# Design review: a minibinder for an FHA domain-containing protein

The target was an FHA domain-containing protein from Pycnococcus provasolii.

Target sequence: MISSTRCGFPSKNNVAAHPRRLCRPRLTLEKAASARCLRTSALRLIPSGSGDCGHLYDDPSECPTLPDIITLPDAGTSLLVGREVDGEGCIALPTVSGVHARVDVSGNGGVTVTDLDSTNGTYVENDTCDANRPTPLQVGKTVTFGDPFLAKFTLVDDSE

Starting binder sequence: VSASSDEREDEFEIRWLIQRIKKSEGNYDEMMRWFRRLMKRLNELDRRGRASERIREMAYEVIEYFDEFFRRGRAGGRRFFFFFFLQ

This is the structural model for those sequences.
């Protein structure tokens, strides 16, 4: 599934390209075409930061790629986001807290983001979210999990 | 407008870096690491003609912050920060 990335990176230094596997990549037409109710939850967080990693690494070869797209769960459910979170909400960056934030999708499809007392903060449209208080996130707007260079995302709704 | 959007993004990034410096007060090595990154970013923006008036204001606020910080502690360090920034 992510095997094409191995072409240019033989990983001769036994450096862990492995953490990428924690992000589940089954974001295919299959998931979108599943016979679930309604107009499928097509809400996604698309990475939209600059990718500048100079605040973390002097050597550009150590710069991580931007995080994968985060597919939000169905209405009425929640997703944890963080460096140590398993699955879809995993952001493997040192500037992201282990359990950084929670994204809630309401029954009517609205999205809120709740910072879980993260070290570097959570931001919606570059405004600081109060810890433990839900902040609305609108389609087309950004959310940042700690790192505005590497962990900024734009909420999109592909069903439209 | 996209130019306005780029300016807001640049300003947020600079503000975020400044906040990291202030949050690391009490840990000199960490504070200096963030300060060096901030200076690199400011120089990049200036070189590309993107150092807006607001960004210049924020840069001077950082200089004043360090001047006051070192004045409260031990004297001797602030001239190096001025030279580094104003090159």
């Amino acid at each position: 599934m992510i095997s094409s990335t191995r072409c240019g990176f033989p990983s001769k230094n036994n450096v862990a390209a492995h953490p990428r596997r924690l992000c589940r990549p089954r974001l295919t037409l299959e998931k979108a075409a599943s016979a679930r109710c309604l107009r499928t939850s097509a809400l996604r967080l698309i990475p939209s930061g600059s990718g500048d990693c100079g605040h973390l690494y002097d050597d550009p070869s150590e710069c991580p790629t931007l995080p994968d797209i985060i597919t939000l769960p169905d209405a009425g459910t929640s997703l944890l986001v963080g460096r140590e979170v398993d699955g879809e909400g995993c952001i493997a960056l040192p500037t992201v807290s282990g359990v950084h934030a929670r994204v809630d999708v309401s029954g009517n499809g609205g999205v809120t983001v709740t910072d879980l007392d993260s070290t570097n903060g959570t931001y919606v449209e570059n405004d600081t979210c109060d810890a433990n208080r839900p902040t609305p996130l609108q389609v087309g707007k950004t959310v940042t999990f700690g790192d505005p260079f590497l962990a900024k995302f734009t909420l999109v709704d592909d069903s439209e | 407008v996209s130019a306005s959007s780029d300016e807001r993004e640049d300003e947020f990034e600079i503000r975020w870096l400044i906040q990291r410096i202030k949050k690391s007060e009490g840990n000199y090595d960490e504070m200096m690491r963030w300060f060096r990154r901030l200076m690199k970013r400011l120089n990049e923006l200036d070189r590309r003609g993107r150092a807006s008036e607001r960004i210049r204001e924020m840069a001077y606020e950082v200089i004043e912050y360090f001047d006051e910080f070192f004045r409260r502690g031990r004297a001797g360090g602030r001239r190096f920060f001025f030279f580094f920034f104003l090159q």

Nothing was measured experimentally; all structures and binding effects were computational predictions.

## Candidate 1: F12->R, W16->H

Both substitutions replaced aromatics on helix 1 of the starting binder, the initial reference. F12 lay against target Y123, N126 and P148. W16 contacted target H55, N120, Y123, P148 and F149, and hydrogen-bonded to the G146 backbone.

The predicted binding outlook was strongly negative. The candidate could not be placed reliably, probably because polar side chains substituted poorly for large rings on this aromatic and proline surface.

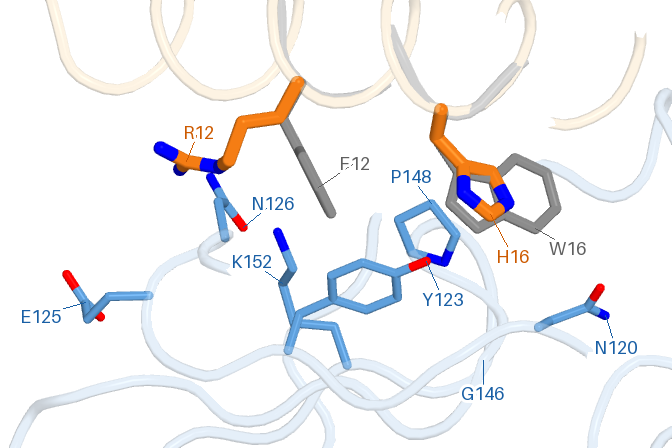
Binder F12->R and W16->H, overlaid on the reference pose, with old side chains gray, new ones orange, and target residues including Y123, G146 and P148 blue. Dashes in these pictures mark polar contacts in a single prediction; the description keeps to bonds found in a majority of the models.

## Candidate 2: E13->Y, R33->F

Aromatics replaced binder E13, which rested on target F149 from helix 1, and binder R33, which grazed target H55 from helix 2.

By prediction, this variant should bind far less tightly than the reference. No dependable binding mode emerged, so crowding by the rings was only a possible explanation.

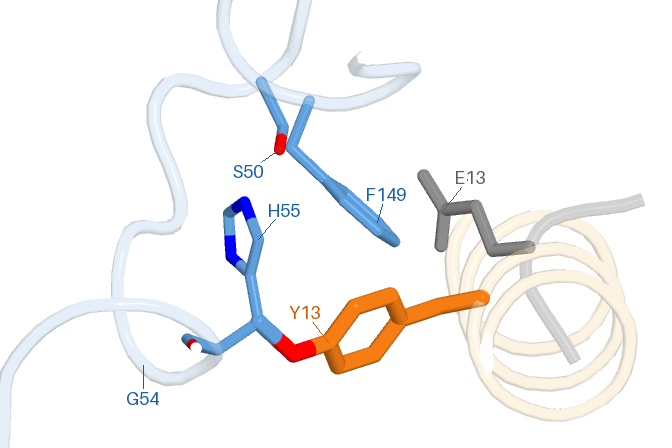
Binder E13->Y with target S50, G54, H55 and F149.

## Candidate 3: F12->V, R20->A, K23->E

On binder helix 1, F12 covered target Y123, N126 and P148. R20 lightly met target N120 and Y123, and K23 just reached target T119.

The binder bearing these substitutions was predicted to stick far worse than the reference. Its placement was uncertain. Losing the F12 ring was again a plausible cause, though not an isolated one.

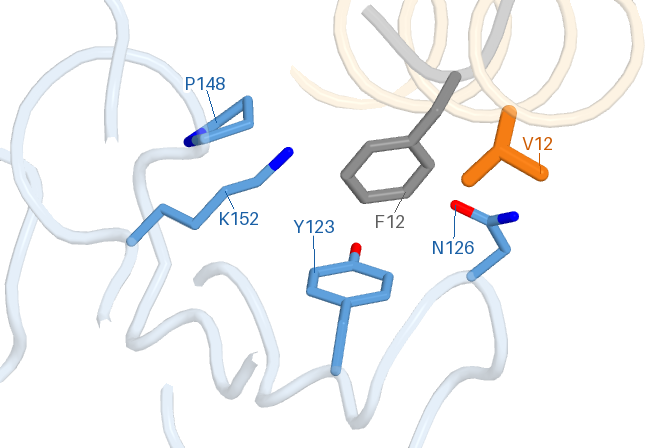
Binder F12->V with target Y123, N126, P148 and K152.

## Candidate 4: R8->I, E13->L, R20->L, R41->Y

Charged binder residues became more hydrophobic. On helix 1, R8 brushed target N126, E13 met target F149, and R20 skimmed target N120 and Y123. On helix 2, R41 formed a salt bridge with target D52.

With these substitutions present, the binder's hold was expected to loosen. No trustworthy complex was available to explain why, although tyrosine could not have preserved the charge pairing with D52.

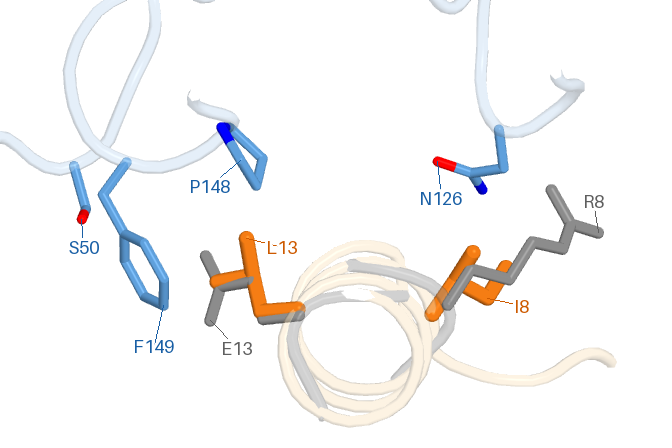
Binder E13->L and R8->I with target N126, P148 and F149.

## Candidate 5: R20->Q, R37->F, E44->R

Binder R20 bordered target N120 and Y123. On helix 2, R37 lay against target G54 and H55, while E44 sat near the likewise negative target D52.

The predicted outlook for binding was positive, and this candidate became the reference. Q20 only grazed target N120. F37 kept the arginine's contacts and added target D52 and F149, while R44 formed a salt bridge with D52. Broader packing and the switch from repulsion to attraction could both have helped.

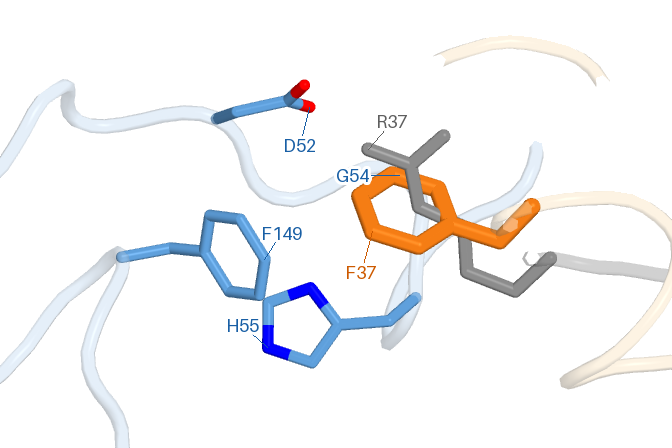
Binder R37->F with target D52, G54, H55 and F149.

## Candidate 6: E13->P, L17->M, Q19->G, Q20->H

These substitutions all fell on binder helix 1. E13 and L17 contacted target F149, while Q19 and Q20 brushed target Y123 and N120, respectively.

The variant was expected to bind less tightly than the reference. P13 met target P148 and F149, M17 retained F149, and H20 hydrogen-bonded to target N120, but binder K23 lost its bond to the target T119 backbone. Proline and glycine may have destabilized the helix.

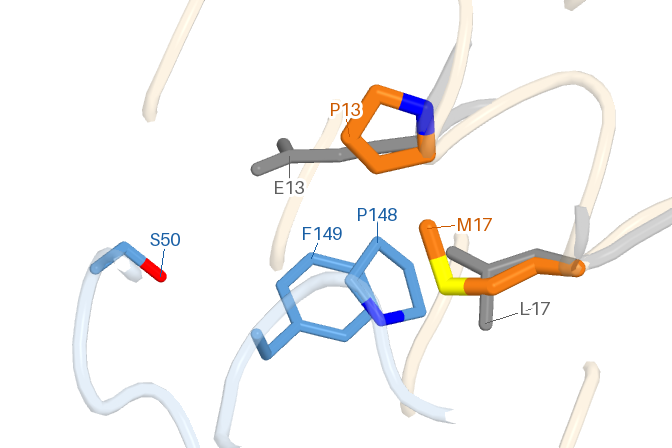
Binder E13->P and L17->M with target S50, P148 and F149.

## Candidate 7: R33->W, F37->R

On binder helix 2, R33 hydrogen-bonded to the target H55 backbone, and F37 spanned target D52, G54, H55 and F149.

In the prediction, this binder stuck far worse than the reference. W33 lay against target H55 and L56. R37 kept target H55, bonded to the G54 backbone and paired with D58, but lost D52 and F149. Binder W34 also left H55. The new polar contacts apparently did not compensate for the lost aromatic packing.

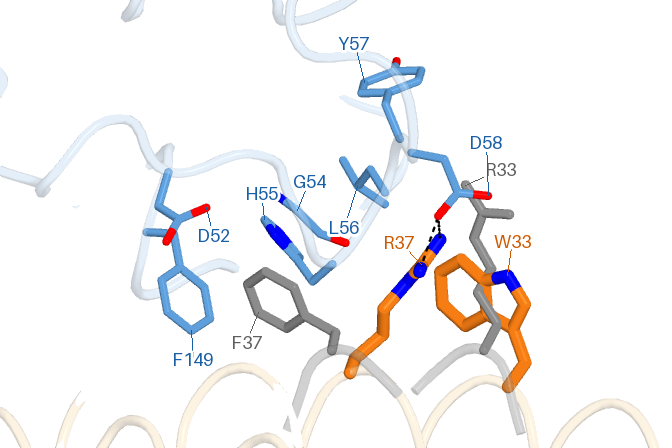
Binder F37->R and R33->W with target G54, H55, L56, D58 and F149.

## Candidate 8: R33->E, F37->Y, R41->G, R44->S

Binder R33 bonded to the target H55 backbone, and F37 covered target D52, G54, H55 and F149. R41 and R44 both paired with target D52, with R41 also touching F149.

Given these substitutions, the modelled hold loosened greatly. Y37 retained only target G54 and H55, and E33, G41 and S44 made no lasting contact. Stripping positive charge from beside an acidic target loop probably contributed.

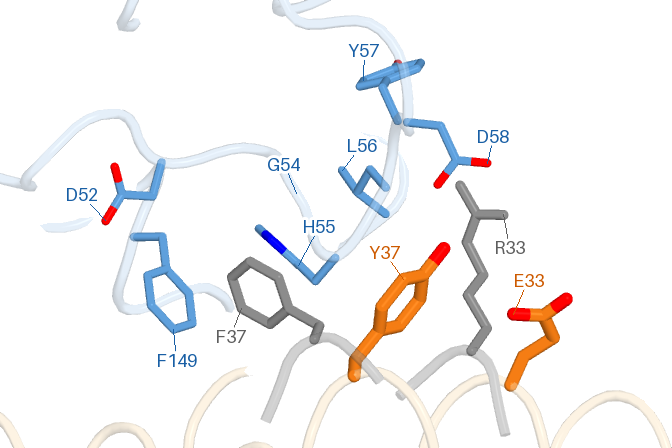
Binder F37->Y and R33->E with target D52, G54, H55, D58 and F149.

## Candidate 9: R15->Y, R41->K

Binder R15, on helix 1, scarcely reached target N126. Binder R41 paired with target D52 and leaned on F149.

The computed binding outlook was about neutral, and the reference was kept. Y15 had no persistent partner, while K41 reproduced both arginine contacts. This suggested that either long, positive side chain suited position 41.

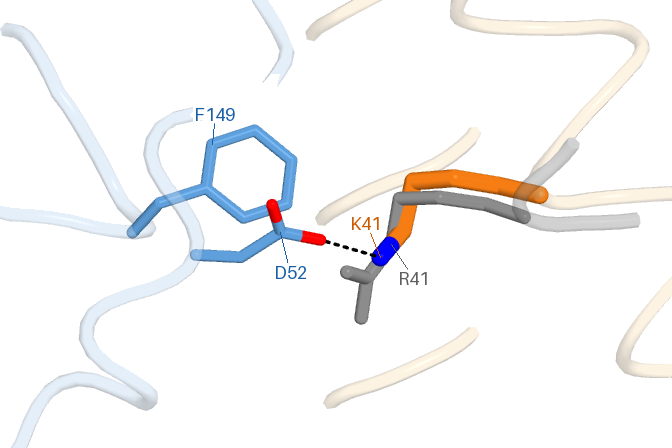
Binder R41->K with target D52 and F149.

## Candidate 10: E9->D, L17->D, F37->Y

Binder E9, on helix 1, formed a salt bridge with target K152. L17 and F37 shared target F149, with F37 also covering D52, G54 and H55.

According to the prediction, this variant should bind less tightly than the reference. D9 kept the bridge and bonded to target N126. Y37 gained a hydrogen bond to target D52 but left F149, which D17 hardly reached. Poorer hydrophobic cover of F149 was a likely cost.

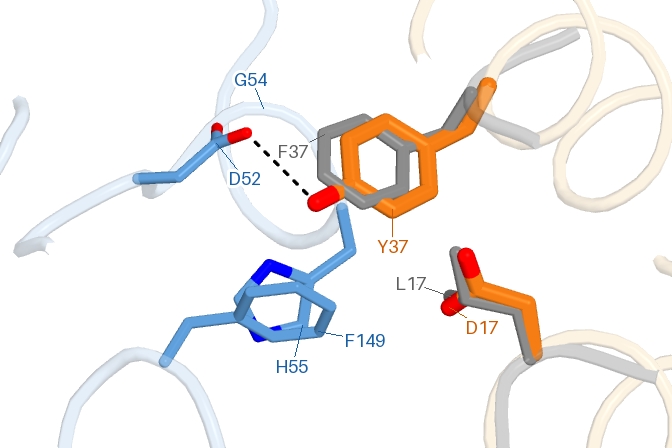
Binder F37->Y and L17->D with target D52, G54, H55 and F149.

## Candidate 11: E9->S, R33->V, F37->Y, R44->W

Binder E9 and R44 formed salt bridges with target K152 and D52, respectively. R33 bonded to the target H55 backbone, and F37 lay across target D52, G54, H55 and F149.

The resulting binder was computed to stick worse than the reference. S9 hydrogen-bonded to K152 and Y37 to D52, but Y37 lost F149, and V33 and W44 found no stable partners. Binder F12 gained packing with target T144, and Q19 a hydrogen bond to target Y123. The losses seemingly outweighed these gains.

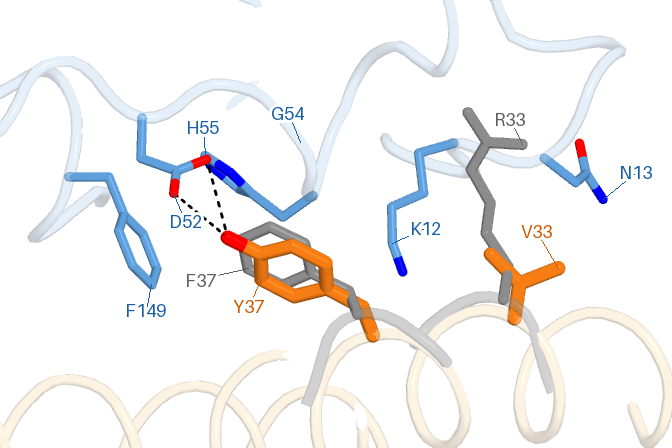
Binder F37->Y and R33->V, with the old binder overlaid on the new pose, beside target D52, G54, H55 and F149.

## Candidate 12: L17->I, M39->R

Binder L17 rested on target F149, whereas M39, on helix 2, had no consistent contact with the target.

With both substitutions present, the hold was predicted to tighten, and this candidate became the reference. I17 still met F149, R39 stayed off the interface, and binder K40 gained a salt bridge with target D52. A subtle packing or charge effect was possible, but the contacts did not identify the responsible substitution.

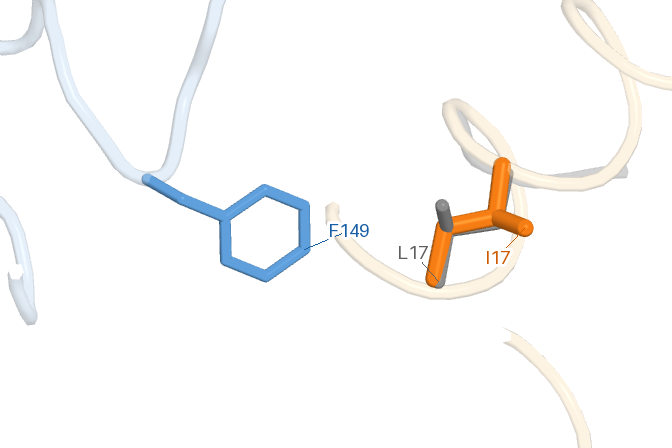
Binder L17->I with target F149.

## Candidate 13: E9->A, R33->L

Binder E9 hydrogen-bonded to target N126 and paired with K152. Binder R33 now only skimmed target H55 and L56.

The predicted binding outlook was negative. A9 scarcely reached the glutamate's partners, and L33 made no sustained contact. Binder E13 gained target P148, while K40 lost its bridge to target D52. Removing the polar interactions at position 9 probably played a part.

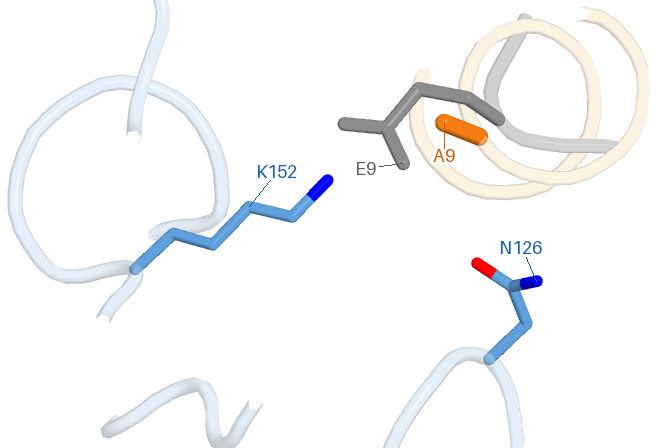
Binder E9->A with target N126 and K152.

## Candidate 14: I17->L, F37->Y

Binder I17, against target F149, reverted to leucine. Binder F37, against target D52, G54, H55 and F149, acquired a hydroxyl.

This variant was predicted to bind less tightly than the reference. Both new residues touched F149, and Y37 traded packing on D52 for a hydrogen bond, while binder K40 lost its D52 bridge. The hydroxyl may have fitted less well, but the reversion could also have explained the result.

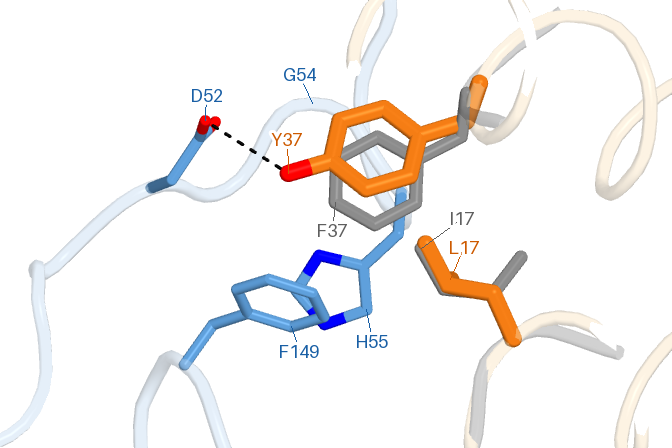
Binder F37->Y and I17->L with target D52, G54, H55 and F149.

## Candidate 15: I17->E, K40->T

Glutamate replaced binder I17 beside target F149, and threonine replaced binder K40, a helix 2 partner of target D52.

The binder bearing this pair was expected to stick far worse than the reference. E17 still lay against F149, but T40 had no regular contact. Placing a carboxylate on a hydrophobic ring and removing positive charge near D52 were both plausible penalties.

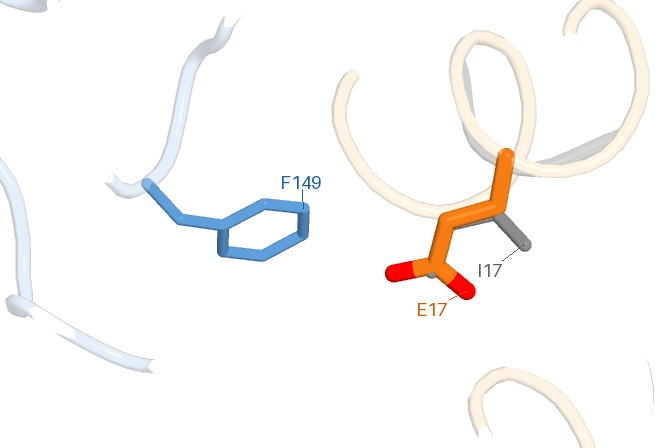
Binder I17->E with target F149.

## Candidate 16: F12->Q, E13->S, F37->L, K40->H

Binder F12 contacted target Y123, N126 and P148, and E13 met target F149. F37 covered target D52, G54, H55 and F149, while K40 paired with D52.

With these changes, the predicted hold loosened sharply. The binding position remained unresolved, perhaps because each helix had lost an aromatic anchor.

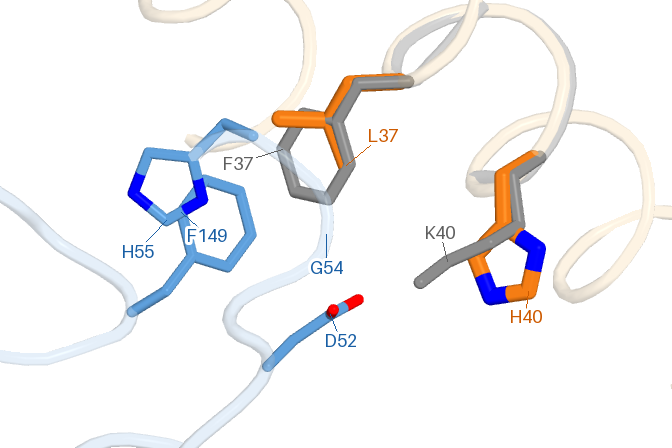
Binder F37->L and K40->H, overlaid on the reference pose, with target D52, G54, H55 and F149.

## Candidate 17: E9->Q, S24->H, R33->Q, W34->Y

On binder helix 1, E9 engaged target N126 and K152, while S24 had no stable partner. On helix 2, R33 grazed target H55 and L56, and W34 rested on H55.

The computed outlook was positive, and this candidate became the reference. Q9 hydrogen-bonded to N126 and K152, H24 remained free of lasting contacts, and Y34 retained H55. Q33 lay against target H55 and hydrogen-bonded to the G54 backbone and D58. Binder R36 gained a salt bridge with target D58, while K40 lost its bridge to target D52. The polar network around Q33 offered a possible explanation, though no substitution was tested alone.

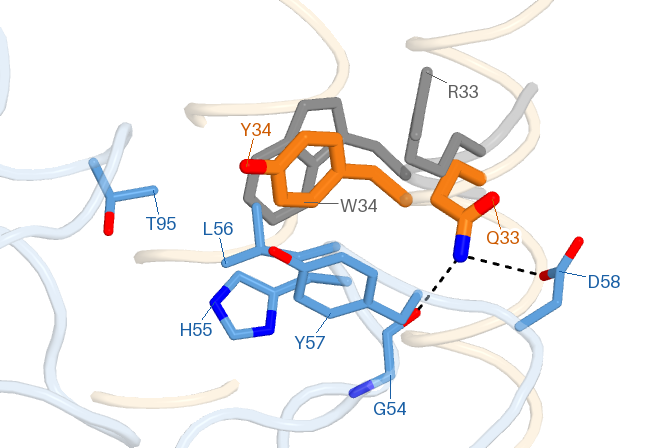
Binder R33->Q and W34->Y with target G54, H55, L56 and D58.

## Final design

Candidate 17 was the best overall, with a confidently modelled interface and far better predicted binding than the start. It carried E9->Q, L17->I, R20->Q, S24->H, R33->Q, W34->Y, R37->F, M39->R and E44->R.

Final binder sequence: VSASSDERQDEFEIRWIIQQIKKHEGNYDEMMQYFRFLRKRLNRLDRRGRASERIREMAYEVIEYFDEFFRRGRAGGRRFFFFFFLQ

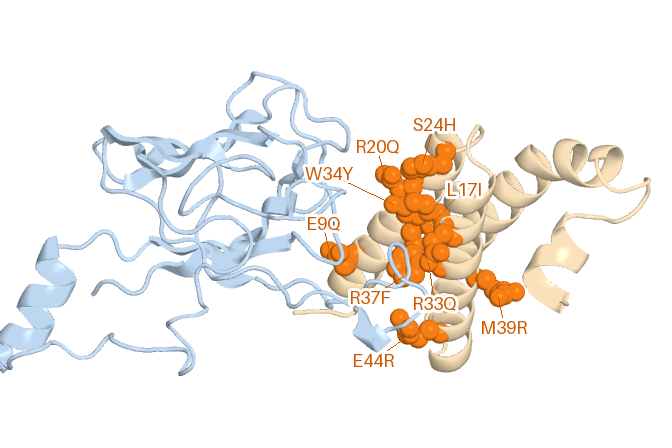
The whole final complex, with the target pale blue, the binder pale orange, and side chains differing from the start as orange spheres.

## What the predictions favored

Substitutions always came in groups, so preferences at single positions were inferences. The predictions favored a hydrophobic center, with binder F12 and W16 against target Y123 and P148, and binder W16, I17 and F37 around target F149. Binder E13 also met F149, and an aromatic at position 34 met target H55.

Around that center, they favored long, positive side chains facing the acidic loop: arginine or lysine at binder position 41 and arginine at 44 for target D52, and R36 for target D58. Neutral hydrogen-bonding groups served elsewhere, with binder Q9 at target N126 and K152, Q20 at target N120, and Q33 at target G54 and D58. Binder K23 added hydrogen bonds to target T119 and N120.

The predictions argued against removing the rings at binder positions 12 and 16, placing acids at 17 or near target D52, and introducing proline or glycine into the contacting helices. Every candidate that replaced binder F37, even with tyrosine, had weaker predicted binding, and added hydrogen bonds did not appear to repay lost packing.